# Substitutions in a minibinder against a Streptomyces primase/polymerase protein

The target is a DNA primase/polymerase bifunctional N-terminal domain-containing protein from Streptomyces.

Target sequence: MLRRRRMEADIRIARWLASSITEPDFAYEDWQRGRPAVLRVGVRFDAVKMHPNLVHAALGVTGVTDVVDAMPVMIGGPVVAHPGPWYHALVPVGTCARWGEPYGTMLGVGGWLKVPHPSNRGTSDVHWASPVVAPGQLCDPGDVAALLRAGAGKLGDNA

Starting binder: MARLRLSEEQIEELEAAGREHGIFGDITDPEDIRKAILLGAADIKAGDRDDEGGYRAAVVAILER

Co-folded model of the target and the binder:
Amino acid sequence: MLRRRRMEADIRIARWLASSITEPDFAYEDWQRGRPAVLRVGVRFDAVKMHPNLVHAALGVTGVTDVVDAMPVMIGGPVVAHPGPWYHALVPVGTCARWGEPYGTMLGVGGWLKVPHPSNRGTSDVHWASPVVAPGQLCDPGDVAALLRAGAGKLGDNA
Amino acid sequence: MARLRLSEEQIEELEAAGREHGIFGDITDPEDIRKAILLGAADIKAGDRDDEGGYRAAVVAILER
């Protein structure tokens, strides 16, 4: 068990996430109340909104626990699940401007995203489907694109 | 914390502008919308140019009334 090191990492990760807004205390207050924080997109991360049908087809699973188990294997970076479920992969700032894929909706500068505390790995309706394990860790946009293309291929094969 | 104070009327106008310009994404909870409005307006007033230009112009106009 890496409990002390994990807690220390979560503190640094939470600080990094909260630095997305000029008033980080709003984020800490939300997280203390068990709520996701309202964070600004385009400051520390852009986001790719992923349709649940594509994600579930690509992973071959649909249940919350199964997705949490499979997503990190498929995408080695942070992904937030929202009710629906909708999924948001956190990607480098600037990805929105370069996104040429037919799948996925980019969220960039000017946008807002609800983001759970780093420790929330599946106990609430907004949770990490794939965890952030270090400050500044982001998904490779190519991996996100590949997941979505795989999902689209599976859906086309099995109409 | 106590940097930008908005009237309820200003918040309603900013919410309408934000919806028109699509800045809230999938956020629907009224308390979360209010936070995005307060944080975004504070950034715009401070001269931070991270926002969508049409929304920025609307915010400036509302805050100056």

Every structure and binding outcome here is a computational prediction rather than a measurement.

## 1. D29T

My read on D29T is a predicted loss in affinity. The binder's loop residue Asp29 forms a salt bridge with the target's Arg35, whereas neutral threonine finds no lasting partner. Removing negative charge beside this basic patch may be the cost.

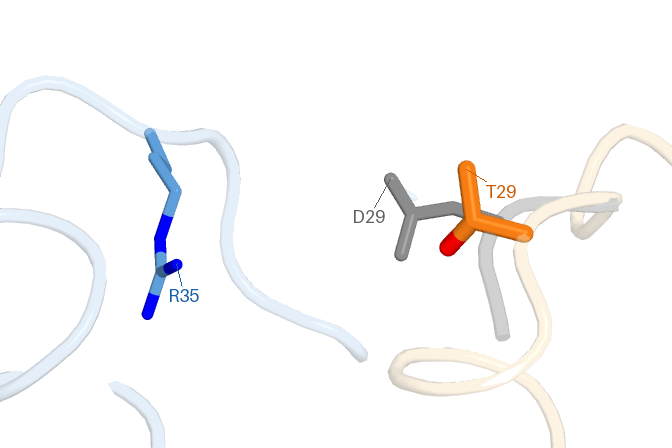
D29T near target Arg35, with the old side chain gray, the new one orange and target residues blue. Only one of the repeated predictions is pictured each time, with dashes for its possible hydrogen bonds; the description keeps to bonds found in a majority of the models.

## 2. L39N and D43E

According to the structural model, L39N with D43E decreases binding. In the binder's second helix, Asn39 still meets target Ile21, Phe26 and Trp112, but polar asparagine probably suits them less than leucine. Glu43 keeps Asp43's salt bridge to target Arg40 while losing its hydrogen bond to Thr22. Either substitution could be responsible.

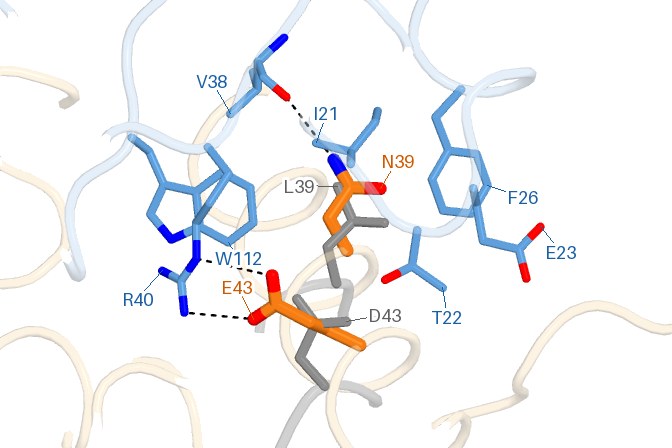
L39N and D43E with target Ile21, Thr22, Phe26, Arg40 and Trp112.

## 3. A36I

With A36I in place, the binder is predicted to bind far better. From the second helix, alanine reaches only target Trp112, while isoleucine also lies against Val38. A larger, branched side chain probably fills this hydrophobic space more fully. This mutant becomes the parent sequence.

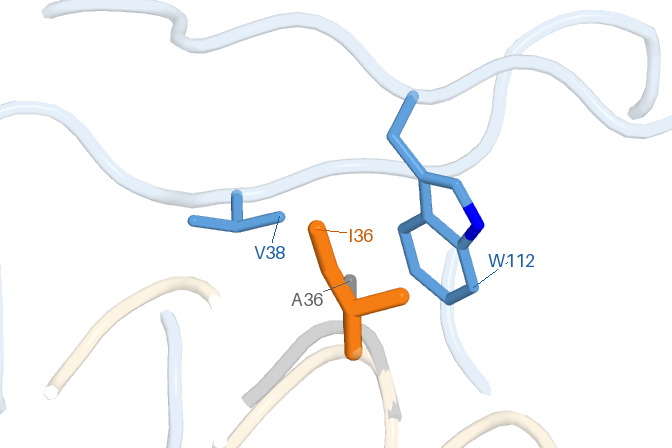
A36I with target Val38 and Trp112.

## 4. I23H and L39H

Under I23H and L39H, computed affinity falls sharply. In a binder loop, His23 packs against and hydrogen-bonds to target Trp112, which isoleucine only grazes. His39 loses leucine's contact with target Glu23 and puts a polar ring among hydrophobic residues, making it the likelier culprit, though neither is tested alone.

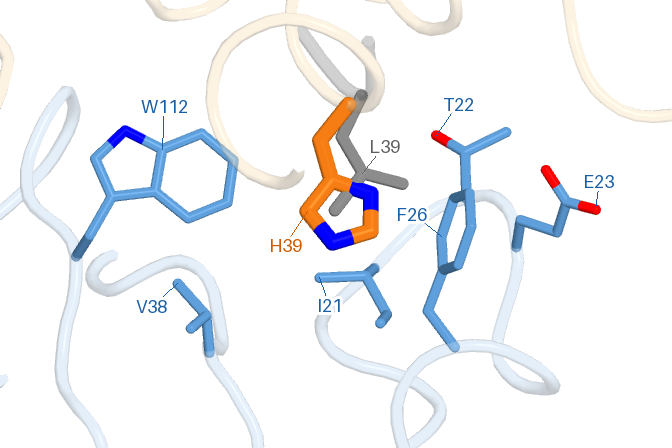
L39H with target Ile21, Glu23, Phe26 and Trp112.

## 5. L39W and D50S

The L39W and D50S substitutions greatly reduce predicted affinity. Trp39 gains target Val38 but loses Ile21 and Glu23, and the binder's Arg3 loses its contacts. Loop residue 50 stays only loosely engaged. Tryptophan may be too bulky for leucine's site.

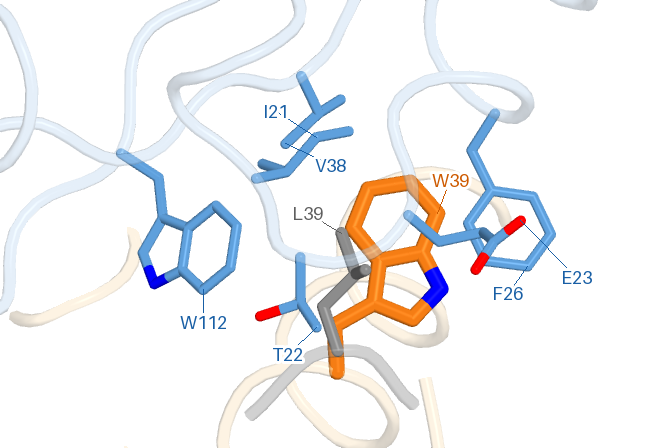
L39W with target Ile21, Glu23, Phe26, Val38 and Trp112.

## 6. E12A and G40F

I read E12A with G40F as a loss in predicted affinity. Binder position 12, in the first helix, has no stable contact either way. Gly40, in the second, brushes target Arg40 and Trp112, while phenylalanine engages neither. The contacts leave this result largely unexplained.

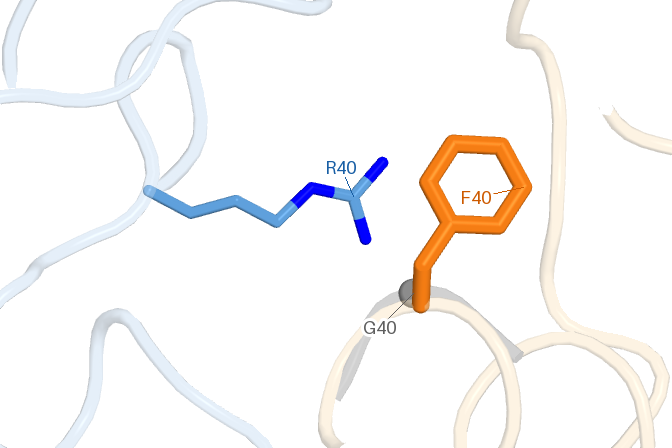
G40F near target Arg40.

## 7. M1F and K35Y

In the model, M1F with K35Y weakens binding considerably. The binder's first residue shifts from target Glu23 to Asp25 and Phe26. In the second helix, tyrosine gives up Lys35's packing against target Phe26 and its salt bridge to Asp30. That lost charge pair plausibly contributes.

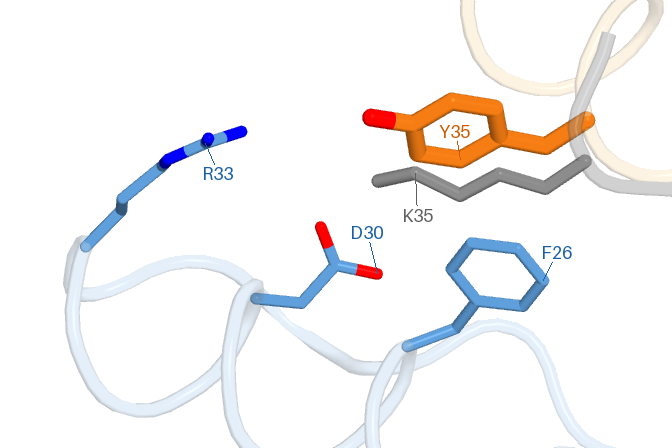
K35Y with target Phe26, Asp30 and Arg33.

## 8. A46R and D50V

Carrying A46R and D50V, the binder is expected to bind better. Arg46, in the second helix, hydrogen-bonds to target Thr22, which alanine does not reach. Val50 rests against target Arg40, which aspartate only skims, perhaps exploiting arginine's hydrocarbon stem. The credit cannot be divided, and both join the parent sequence.

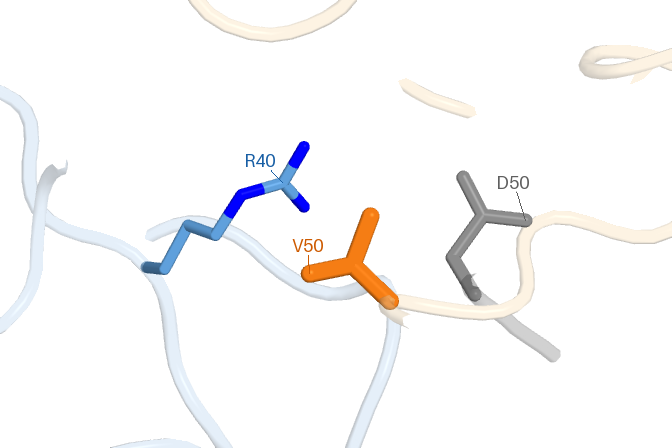
D50V beside target Arg40.

## 9. I23Y and V50L

Under I23Y and V50L, modelled affinity rises. Tyr23 turns a glancing contact with target Trp112 into packing and a hydrogen bond. Leu50 keeps target Arg40 and, being longer than valine, also reaches the hydrophobic Val43 and Val109. Either may help, and both are carried forward.

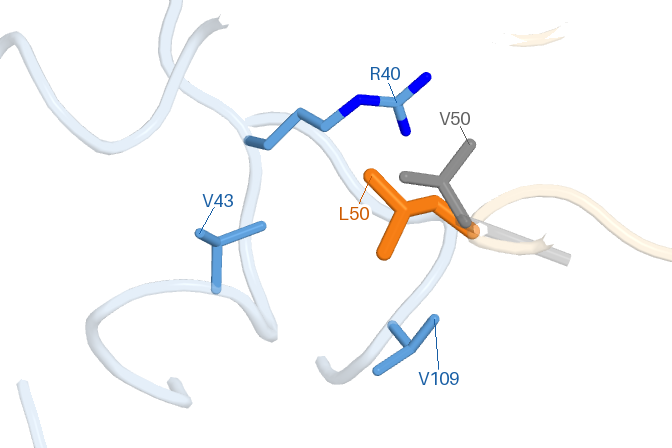
V50L with target Arg40, Val43 and Val109.

## 10. L39D

The L39D substitution reduces predicted affinity. Asp39 gains a salt bridge to target Arg40 and hydrogen bonds to the backbone of Thr22 and Glu23. However, it leaves Phe26, and the binder's Tyr23 loses its hydrogen bond to Trp112. New polar contacts apparently cannot repay the loss of leucine's hydrophobic fit.

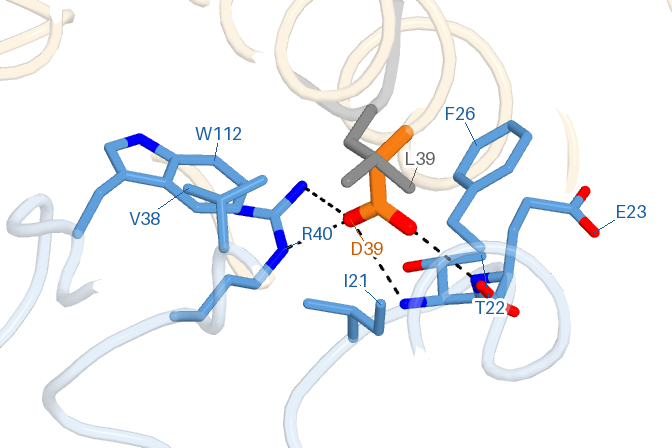
L39D with target Thr22, Glu23, Phe26, Arg40 and Trp112.

## 11. R3Y and D51K

My reading of R3Y with D51K is a large predicted loss in affinity. Near the binder's N-terminus, Tyr3 keeps target Phe26 and gains Glu23, but lacks arginine's salt bridge to Glu29. Lys51 reverses the charge of a loop residue paired with target Arg40, and neighboring Leu50 loses Arg40 and Val43. Both broken charge pairs may matter.

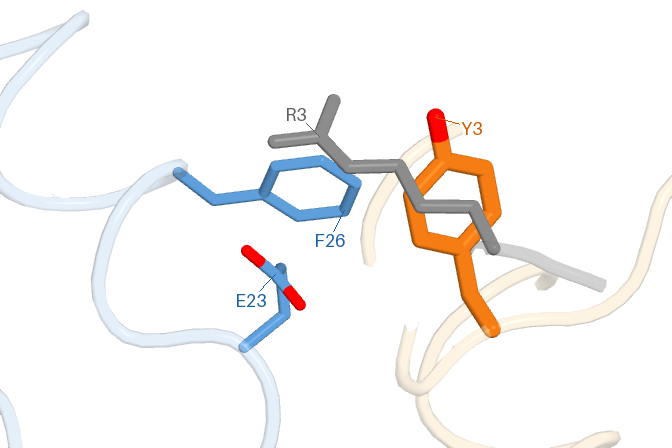
R3Y with target Glu23 and Phe26, the old binder overlaid on the new pose.

## 12. Y23F and D48G

According to the model, Y23F with D48G decreases binding sharply. Phe23 lacks tyrosine's hydroxyl but still lies against target Trp112, hydrogen-bonding through the backbone. Gly48 loses aspartate's light touch on target Thr22, and binder Leu50 loses Val43. Glycine may loosen this loop, but such small contact changes hardly explain the drop.

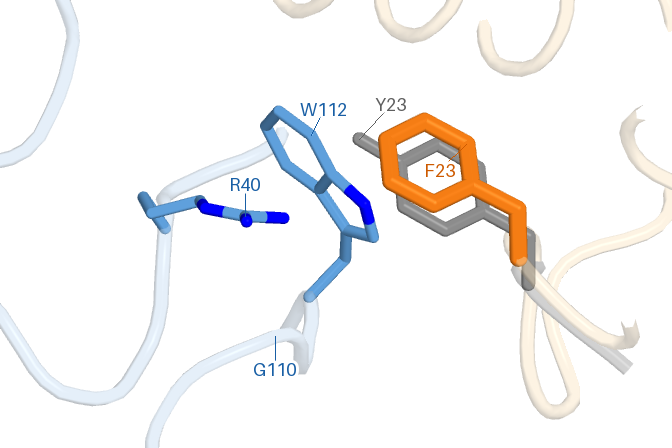
Y23F with target Arg40, Gly110 and Trp112.

## 13. D51Y

With D51Y in place, the binder is predicted to bind worse. Tyrosine trades the salt bridge to target Arg40 for contact with Gly110, and binder Tyr23 loses its hydrogen bond to Trp112. This single substitution suggests that an acid serves position 51 better than an aromatic ring.

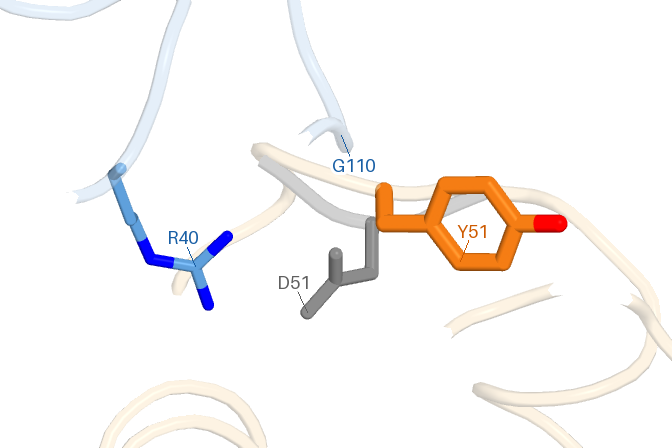
D51Y with target Arg40 and Gly110.

## 14. I36V and L50F

Under I36V and L50F, computed affinity barely moves. Val36 keeps target Trp112 but loses Val38, and Phe50 covers the same three residues as leucine. Unless the effects cancel, both sites tolerate other hydrophobic side chains, and reaching Val38 is not essential. The parent sequence stays unchanged.

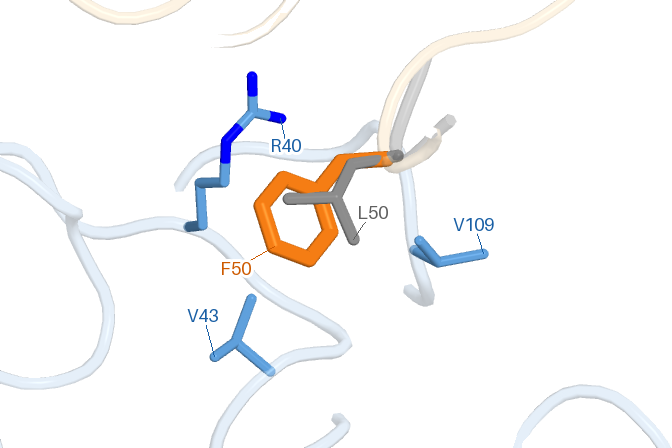
L50F with target Arg40, Val43 and Val109.

## 15. I36A and L50D

The I36A and L50D substitutions greatly reduce predicted affinity. Both restore starting residues: Ala36 touches only target Trp112, and Asp50 abandons Arg40, Val43 and Val109. Valine at 36 also misses Val38, so the likely cost is lost hydrophobic bulk rather than that one contact.

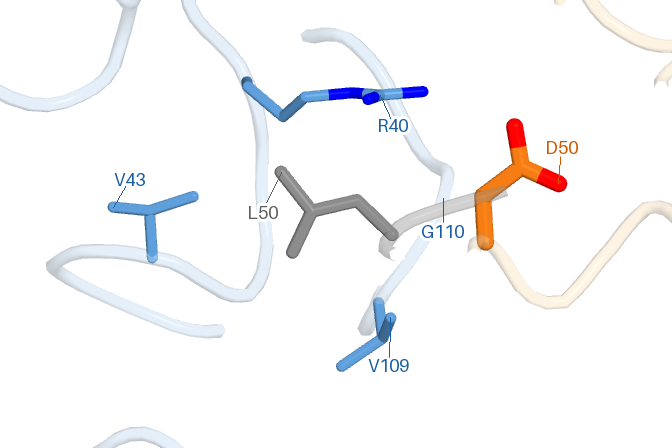
L50D with target Arg40, Val43, Val109 and Gly110.

## 16. D29E

I read D29E as making no real difference to predicted affinity. Glutamate loses the salt bridge to target Arg35 and only brushes Lys114. Since threonine loses the same bridge and fares worse in an earlier parent, negative charge may matter more than the exact pairing. The parent sequence keeps aspartate.

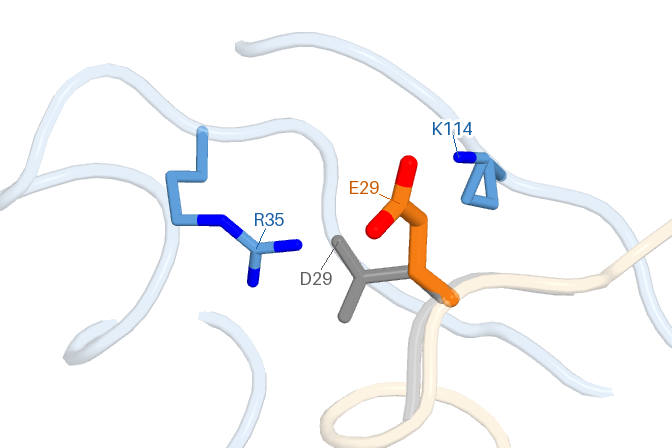
D29E with target Arg35 and Lys114.

## 17. R3Y and D51E

In the structural model, R3Y with D51E decreases binding. Tyr3 loses both target Phe26 and Glu29, while Glu51 preserves the salt bridge to Arg40. The loss is smaller than with R3Y and D51K, again favoring an acid at 51. The remainder may reflect the missing Arg3, though binder Leu50 also loses Val109.

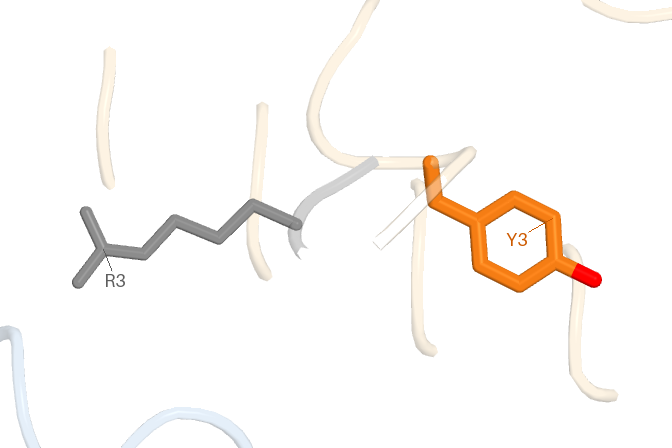
R3Y with the old binder overlaid on the new pose and no target residue close enough to draw.

## What this target wants from a binder

The best design is mutant 9, which carries I23Y, A36I, A46R and D50L and is predicted to bind far better than the starting binder.

Final binder: MARLRLSEEQIEELEAAGREHGYFGDITDPEDIRKIILLGAADIKRGDRLDEGGYRAAVVAILER

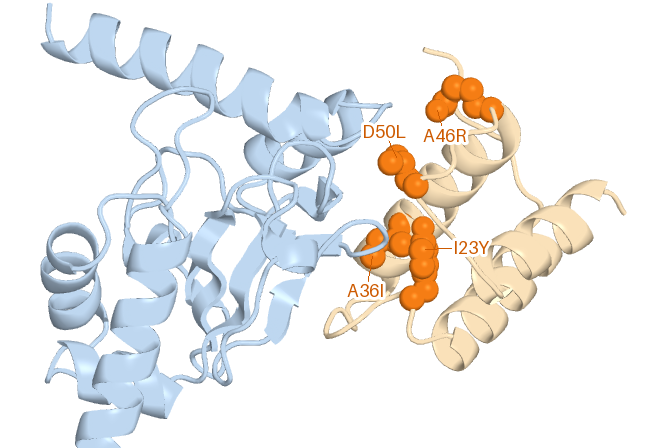
The final complex, with the target pale blue, the binder pale orange and side chains that differ from the start as orange spheres.

The predictions favor a hydrophobic center around target Trp112: isoleucine, or perhaps valine, at binder position 36, leucine at 39, and tyrosine at 23. Position 50 suits leucine or phenylalanine against target Arg40, Val43 and Val109.

Around this center, they favor complementary charges. Binder acids at 29 and 32 face target Arg35 and Lys114, and those at 43 and 51 face Arg40. Binder Arg3 and Lys35 pair with target Glu29 and Asp30, while Arg46 meets Thr22. Support for individual positions is uneven, since most substitutions come in pairs and Asp32 is never varied.

The predictions disfavor polar or oversized residues at 39, alanine at 36, aspartate at 50, and removing the negative charge at 29 or 51.